# Reshaping an antibody against a DUF4326 domain-containing protein

The target is a DUF4326 domain-containing protein from Phaeodactylibacter sp.

Target sequence: MPKRIHRKTRYTKLPEGAVLVTRGSRWGNPFRLVEHGGEYTREESIRLYREYIIKKIREEPERYDLSLLRGKDLACSCKLEELCHGDVLLELANGPAFA

Starting antibody Fv, with heavy (HC) and light (LC) chains each numbered sequentially: VH: DVKLVESGGGLVKPGGSLKLSCAASGFTFSSSRMSWVRQTPEKRLEWVAIILPGTDMTYYSDSVKGRFTISRDNAKNTLYLQMSSLKSEDTAMYYCTRYRRLRKTGRIIIYWGQGTSVTVSS VL: DIQMTQSPASLSASVGETVTITCRASGNIKNRLAWYQQKQGKSPQLLVYNYKNLMDGVPSRFSGSGSGTQYSLKINSLQPEDFGSYYCQHDDPRQLTFGGGTKLEIK

In silico complex, binder last:
């Protein structure tokens, strides 16, 4: 089962085949948390991200191609015990539509 | 000193169109969540539309979805509401609002303009 | 979508009395509720945020309480300036749902 990987620092070596979904990538979450200078709680940010990324996949399918993520571990800066936009990406990329 | 000034209201017949404007100053407009809220003649407050900063994401109440369009011009610090296919139930005072959540305390502050009146009548 | 049911719709009270206004949400809103006061001819003004926290300058005779789906605004020892309309509001980035309002009138 593909999983989320916590990337503690930018120097953390990633397992082979893992994909970065951090803020600097096309998969980044634009809905910044209050603790990071944004306006969103974590729950709000993730709900908004789901709607946002589905819209991006629909509008720019070649750039936001979920097959690039299917079956791959996804690396982000969020702790594994916290909800994260990476969990949304795991769900969308490995859901029934791709199975 | 946040300032929100609505304009563009008026009298219009059912089926008509109007475009409301909200001139904003005293804050960083491009990074702010903005919305339109209306107050009916019965004094009910109803949200109309929301636009999120930094994305193209917009949200509409069910009563206006498909008929109204919220937009913003960050260069002019102006929020817009394009209203089409107007109905008598759209008669209301329309307020521009700015939402802010303070980083350190989580306190929510909502700023309201003075409103612009829209009357839809035959 | 969350719906807010506010009661009573109108309320008559005398100066010095204590009144309570309630809001019920159609689902758990996790304390994301605000209370507004509106004086005649003015835009609404925020009194209470996050269900219980008073805005600066709001007298301590106002208090908010509740949890889950049921919330209340209590005004102790009413003053002449407290008469007007009151609204609850659920705050969410995708919708701003208001209660139907309570008109508080002097008896």
């Amino acid at each position: 089962m593909p999983k989320r990987i916590h990337r503690k620092t930018r120097y953390t070596k990633l397992p082979e085949g893992a994909v970065l979904v951090t803020r600097g990538s096309r998969w980044g979450n634009p809905f910044r948390l209050v603790e990071h200078g944004g306006e969103y709680t974590r729950e709000e940010s993730i709900r908004l991200y789901r709607e946002y990324i589905i819209k991006k996949i629909r509008e720019e399918p070649e750039r936001y191609d979920l097959s690039l993520l299917r079956g791959k571990d996804l690396a982000c800066s969020c702790k594994l015990e916290e909800l994260c936009h990476g969990d949304v990406l795991l769900e969308l990329a490995n859901g029934p539509a791709f199975a | 000193d946040v300032k929100l000034v609505e304009s563009g209201g008026g009298l219009v017949k059912p089926g008509g169109s109007l475009k409301l404007s909200c001139a904003a100053s005293g804050f960083t407009f491009s990074s702010s969540r903005m919305s339109w809220v209306r107050q009916t003649p019965e004094k009910r407050l109803e949200w109309v539309a929301i636009i999120l900063p930094g994305t193209d994401m917009t949200y509409y109440s069910d009563s206006v979805k498909g008929r109204f369009t919220i937009s913003r011009d960050n260069a002019k610090n102006t929020l817009y509401l394009q209203m089409s296919s107007l109905k008598s139930e759209d008669t209301a005072m329309y307020y521009c609002t700015r939402y802010r959540r303070l980083r350190k305390t989580g306190r929510i502050i909502i700023y309201w303009g003075q409103g612009t009146s829209v009357t839809v009548s035959s | 979508d969350i719906q807010m049911t506010q009661s009573p719709a109108s309320l008559s009270a005398s100066v010095g009395e204590t009144v309570t206004i309630t809001c019920r949400a159609s689902g758990n809103i996790k304390n994301r509720l605000a209370w507004y006061q509106q004086k005649q001819g003015k835009s609404p003004q925020l009194l209470v945020y996050n269900y219980k926290n008073l805005m600066d300058g709001v007298p301590s005779r106002f208090s908010g309480s509740g949890s889950g789906t049921q919330y209340s605004l209590k005004i102790n020892s009413l003053q002449p300036e407290d008469f007007g309309s009151y609204y609850c509001q659920h705050d969410d980035p995708r919708q701003l749902t208001f209660g139907g309002g309570t008109k508080l009138e002097i008896k």

Every structure and every effect on binding here is computed, not measured.

## HC D56E + HC R100N + LC R32K

Is this variant likely to gain or lose affinity? Likely neither: predicted affinity holds, and the starting antibody remains the working design.

LC Lys32 keeps the arginine's salt bridge to target Glu44, but packs less and sits near positive target Arg47. HC Glu56 reaches target Lys55 for a salt bridge while approaching negative target Glu59. HC residue 100 only grazes target Glu39 either way. The gains and costs may cancel.

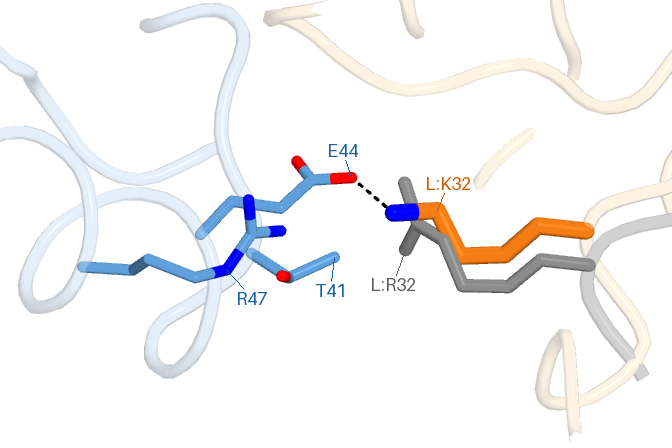
LC R32K beside target Thr41, Glu44 and Arg47, with the old side chain gray, the new one orange and target residues blue. Dashes in these pictures mark polar contacts in a single prediction; the text goes by what most predictions agree on, which may be fewer bonds.

## HC L52V + HC D56W

With these replacements, is binding tightened or loosened? Greatly loosened, the prediction suggests, and no reliable binding arrangement emerges.

In CDR-H2, HC Leu52 rests against target Leu48, which a shorter valine might not reach. Tryptophan also adds bulk where HC Asp56 only skims target Lys55. Either could be responsible.

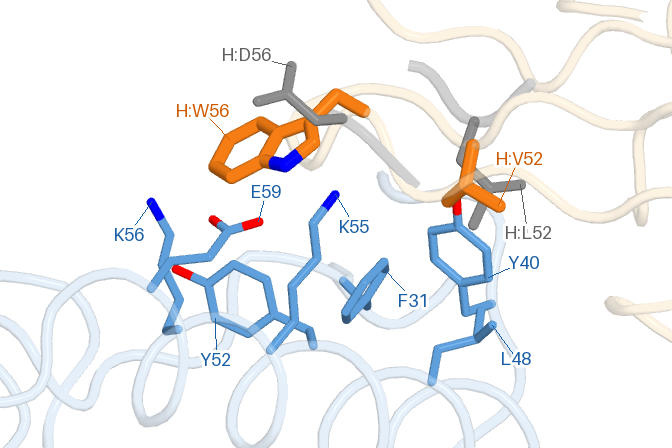
HC L52V + HC D56W near target Phe31, Leu48, Lys55 and Glu59.

## HC Y99Q + LC R94Y

Does this pair make the antibody less effective at binding? Yes, it is predicted to be far less effective.

LC Arg94, in CDR-L3, lies against target Leu48 and forms a salt bridge with target Glu51, which tyrosine cannot do. HC Tyr99 merely brushes target Glu39, so the lost charge seems the likelier cause, though the variant's placement is too uncertain to check.

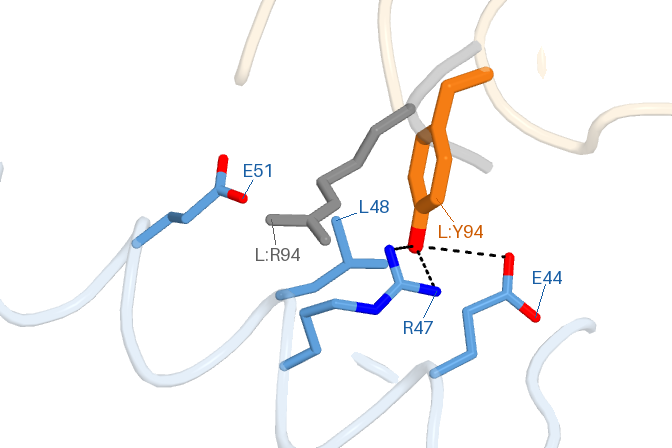
LC R94Y with target Glu44, Arg47, Leu48 and Glu51.

## HC L52S + HC Y99L

Should we expect this variant to gain or lose affinity? A large loss is predicted, with no settled position on the target.

Small, polar serine is probably a poor substitute for HC Leu52 against hydrophobic target Leu48. Its effect cannot be separated from replacing HC Tyr99 at the edge of the site.

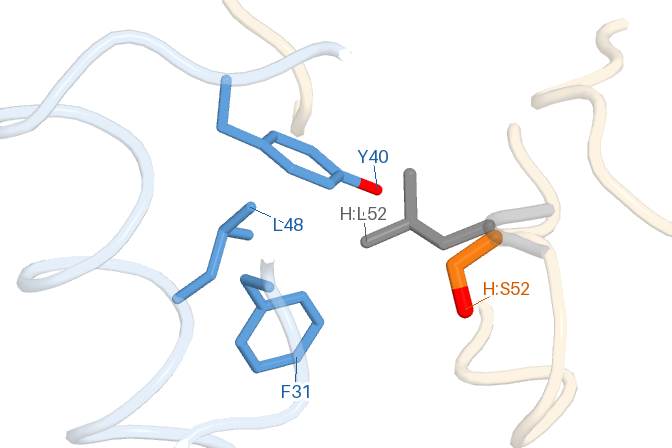
HC L52S, overlaid on the working design's pose, with target Phe31, Tyr40 and Leu48.

## HC R103L + LC R32F + LC D92W

Do these replacements tighten or loosen binding? They loosen it sharply in the prediction.

In the working design, HC Arg103 leans on target Val34, LC Arg32 pairs with target Glu44, and LC Asp92 pairs with target Arg47. No dependable complex is found for the variant, but its hydrophobic side chains could form neither salt bridge, which may explain the loss.

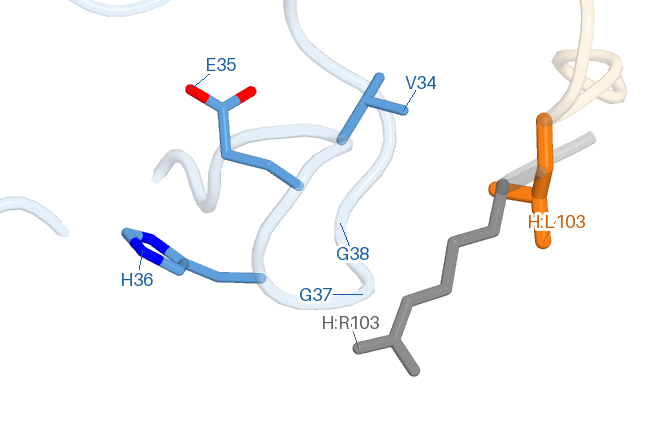
HC R103L beside the target stretch from Val34 to Gly38.

## HC Y99K + HC R100K

Do these lysines render the antibody less effective? No, it is predicted to bind more effectively, and this variant becomes the working design.

Both CDR-H3 positions only graze target Glu39, before and after, so direct contacts do not explain the gain. The added positive charge may suit this acidic part of the target.

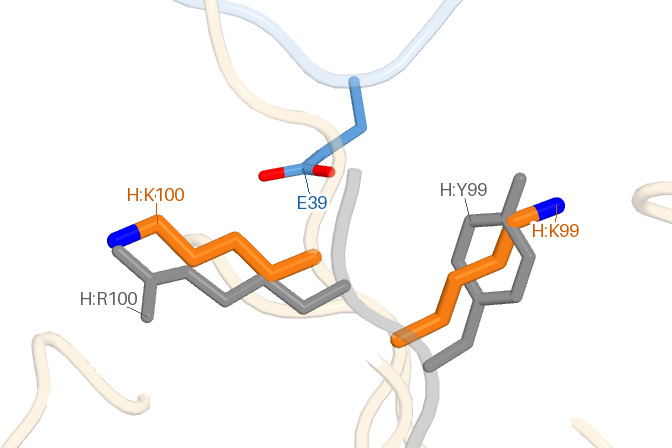
HC Y99K + HC R100K beside target Glu39.

## HC R103S + LC R94Y

Is affinity likely to rise or fall with this pair? It is predicted to fall steeply.

LC Tyr94 still meets target Leu48, but the salt bridge to target Glu51 is gone. HC Ser103 gives up faint contacts around target Val34. Salt bridges from LC Arg32 to target Glu43 and from LC Asp92 to target Arg47 also vanish, suggesting that the light chain's charge pairs support one another.

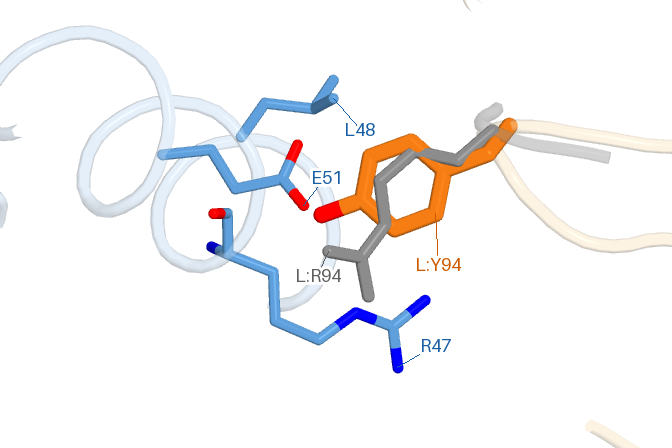
LC R94Y with target Arg47, Leu48 and Glu51.

## HC L52K + HC T55S + LC R32L

Is binding tighter or looser in this variant? Much looser, as modelled, and its position on the target is unresolved.

HC Lys52 would bring a charge against target Leu48. Serine lacks the methyl group of HC Thr55, a residue nestled against target Pro30, Phe31 and Tyr52. LC Leu32 cannot keep the salt bridges to target Glu43 and Glu44. All three may contribute.

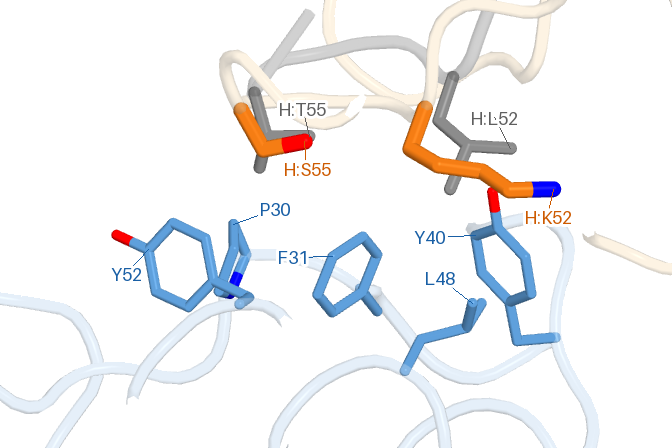
HC L52K + HC T55S among target Pro30, Phe31, Tyr40, Leu48 and Tyr52.

## HC L52F + HC P53W + HC M57N

Do these CDR-H2 replacements make binding less effective? Yes, far less by prediction, leaving no trustworthy complex to inspect.

The larger rings may crowd target Leu48 and Tyr40, which neighbor HC Leu52 and HC Pro53. Polar asparagine is also unlikely to reproduce the fit of HC Met57 against target Phe31, Glu51 and Tyr52.

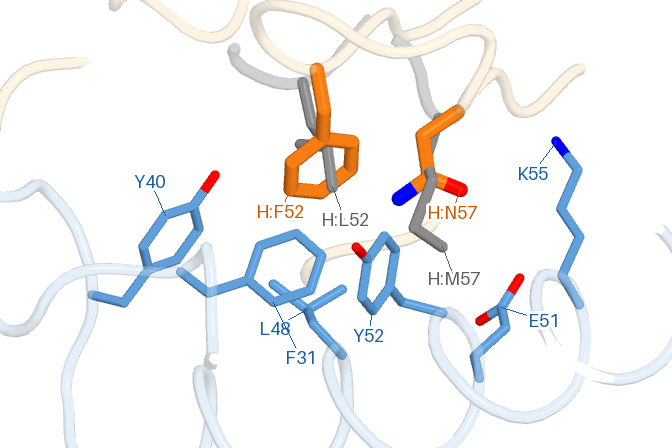
HC M57N + HC L52F, overlaid on the working design's pose, near target Phe31, Leu48, Glu51 and Tyr52.

## LC R32L + LC D92V

Will this variant gain or lose affinity? It is expected to lose affinity.

The original side chains form salt bridges with Glu43, Glu44 and Arg47 on a target helix, whereas neither replacement holds a lasting contact. Easing the repulsion between LC Arg94 and target Arg47 apparently does not compensate. This stretch seems to need complementary charges.

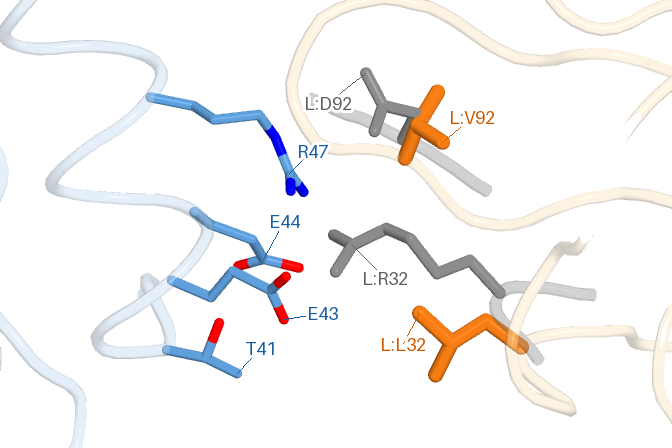
LC R32L + LC D92V with target Thr41, Glu43, Glu44 and Arg47.

## HC M57R + HC Y59Q

With this pair, does binding tighten or loosen? Computed binding loosens greatly, and the antibody cannot be placed reliably.

HC Arg57 would put a charge where methionine lies against target Phe31 and Tyr52. HC Tyr59 both presses on target Glu51 and hydrogen-bonds to it, and glutamine may lack the reach and flat surface to do the same.

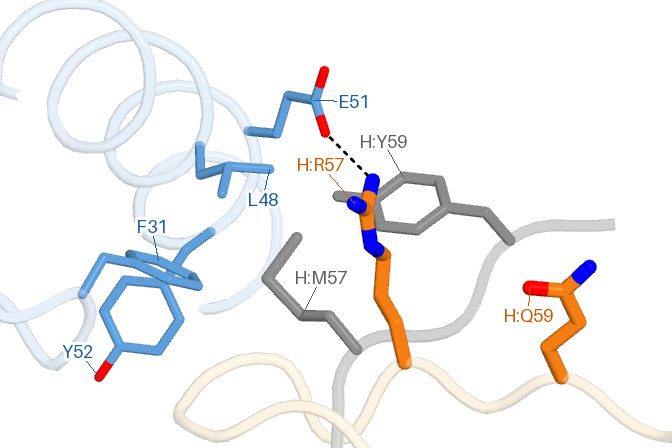
HC M57R + HC Y59Q with target Phe31, Leu48, Glu51 and Tyr52.

## HC L52I + HC R103Y + LC P93S

Is this variant less effective at binding? Yes, it is predicted to be less effective.

HC Ile52 touches target Phe31 instead of Leu48, and HC Tyr103 settles on target Val34. LC Ser93 adds a hydrogen bond to target Arg47, and HC Arg33 gains a salt bridge to target Glu44. However, LC Arg32 and LC Asp92 lose their bridges to target Glu44 and Arg47, and HC Met57 leaves target Glu51. New contacts may be worth less than those they displace.

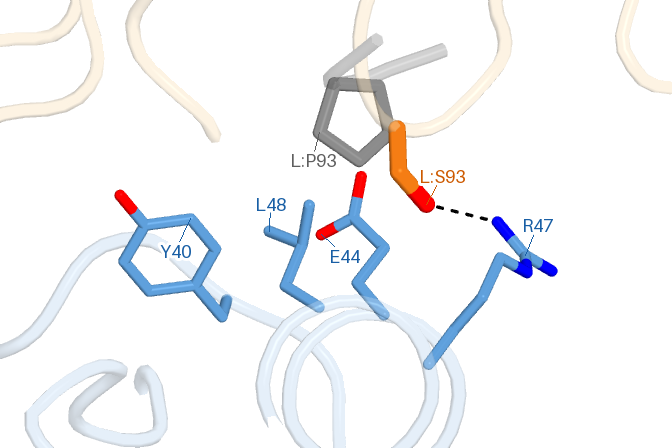
LC P93S with target Tyr40, Glu44, Arg47 and Leu48.

## HC T55Y + HC R103P + LC R32F

Are these replacements likely to raise or lower affinity? They lower it, according to the prediction.

HC Tyr55 keeps contact with target Pro30 and Tyr52 but loses Phe31, while HC Pro103 remains marginal beside target Val34. LC Phe32 trades salt bridges to target Glu43 and Glu44 for a glancing touch on Thr41, plausibly part of the cost.

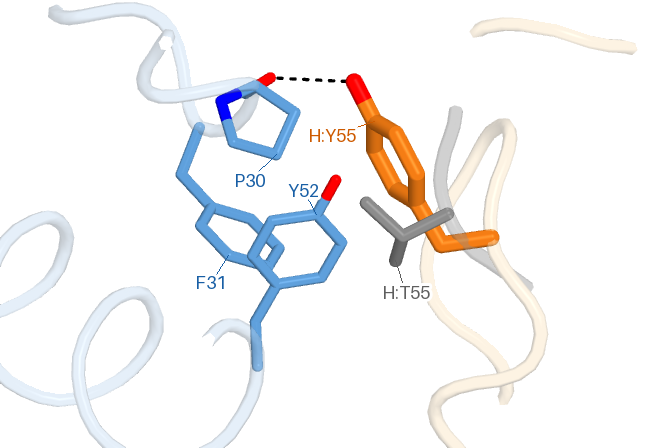
HC T55Y with target Pro30, Phe31 and Tyr52.

## HC R33H + HC G54P

Is binding tightened or loosened by this pair? Tightened, by the look of the prediction, and the variant becomes the working design.

HC Pro54 sits against target Pro30 and Phe31, where glycine has no lasting contact, and HC Pro53 gains a backbone hydrogen bond to target Tyr40. Proline may both fill space and stiffen the loop. HC residue 33, in CDR-H1, makes no consistent contact either way, though its effect is not isolated.

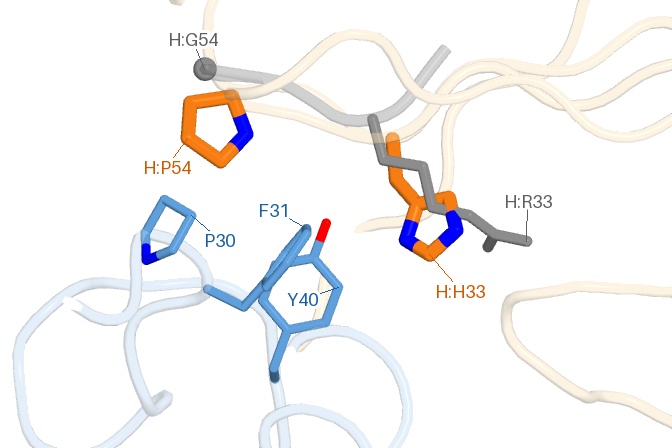
HC G54P + HC R33H with target Pro30, Phe31 and Tyr40.

## HC H33R + HC I109S + LC P93V

Do these replacements leave the antibody less effective? No, predicted binding improves, and all three enter the working design.

The restored HC Arg33 now lies along target Glu39 and Tyr40, forms salt bridges with Glu39 and Glu44, and hydrogen-bonds to the Glu39 backbone. LC Val93 keeps proline's contacts with target Glu44 and Leu48 and adds Tyr40. HC Ser109, like isoleucine, has no stable contact.

Elsewhere, HC Tyr59 meets target Leu48 as LC Arg94 leaves it, and HC Met57 parts from target Glu51. Because HC Arg33 is disengaged in the starting design, its value probably depends on its surroundings.

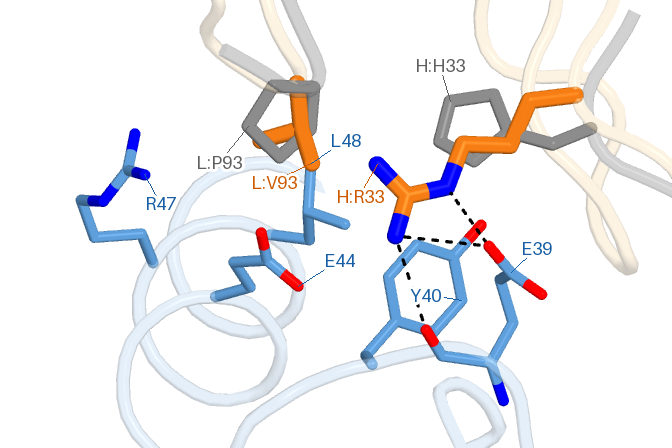
LC P93V + HC H33R with target Glu39, Tyr40, Glu44, Arg47 and Leu48.

## What the target wants from a binder

This last variant is the best overall and is predicted to bind far better than the start. It carries HC G54P + HC Y99K + HC R100K + HC I109S + LC P93V.

Final sequence: VH: DVKLVESGGGLVKPGGSLKLSCAASGFTFSSSRMSWVRQTPEKRLEWVAIILPPTDMTYYSDSVKGRFTISRDNAKNTLYLQMSSLKSEDTAMYYCTRKKRLRKTGRISIYWGQGTSVTVSS VL: DIQMTQSPASLSASVGETVTITCRASGNIKNRLAWYQQKQGKSPQLLVYNYKNLMDGVPSRFSGSGSGTQYSLKINSLQPEDFGSYYCQHDDVRQLTFGGGTKLEIK

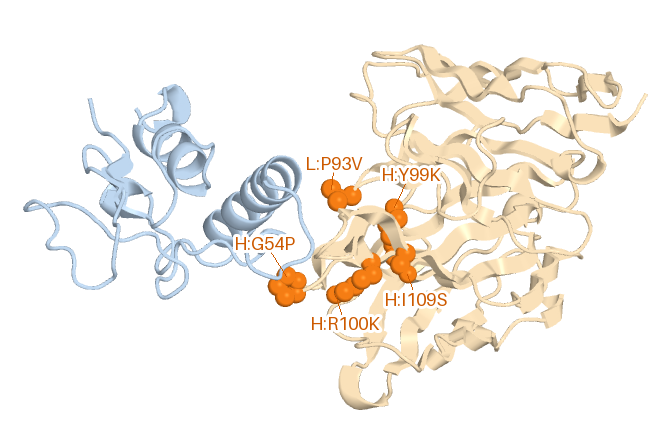
The final complex, with the target pale blue, the antibody pale orange and side chains that differ from the start as orange spheres.

The predictions favor modestly sized, largely nonpolar side chains against target Pro30, Phe31, Tyr40, Leu48 and Tyr52. HC Leu52, Pro54, Thr55 and Met57 supply these, together with LC Val93.

Around that patch, they favor matched charges and hydrogen bonds. HC Arg33, Lys100 and Arg101 engage the acidic surface of target Glu39 and Glu44. LC Arg32 pairs with target Glu43 and LC Asp92 with target Arg47, while LC Arg94 and HC Tyr59 hold target Glu51.

They disfavor exchanging the light chain's salt-bridging residues for hydrophobic or aromatic ones, replacing HC Leu52, or making HC residue 57 polar or charged. Every variant replacing HC Arg103 also fares worse, despite its light contact. Since the replacements always come in groups, these preferences are inferred from patterns across variants.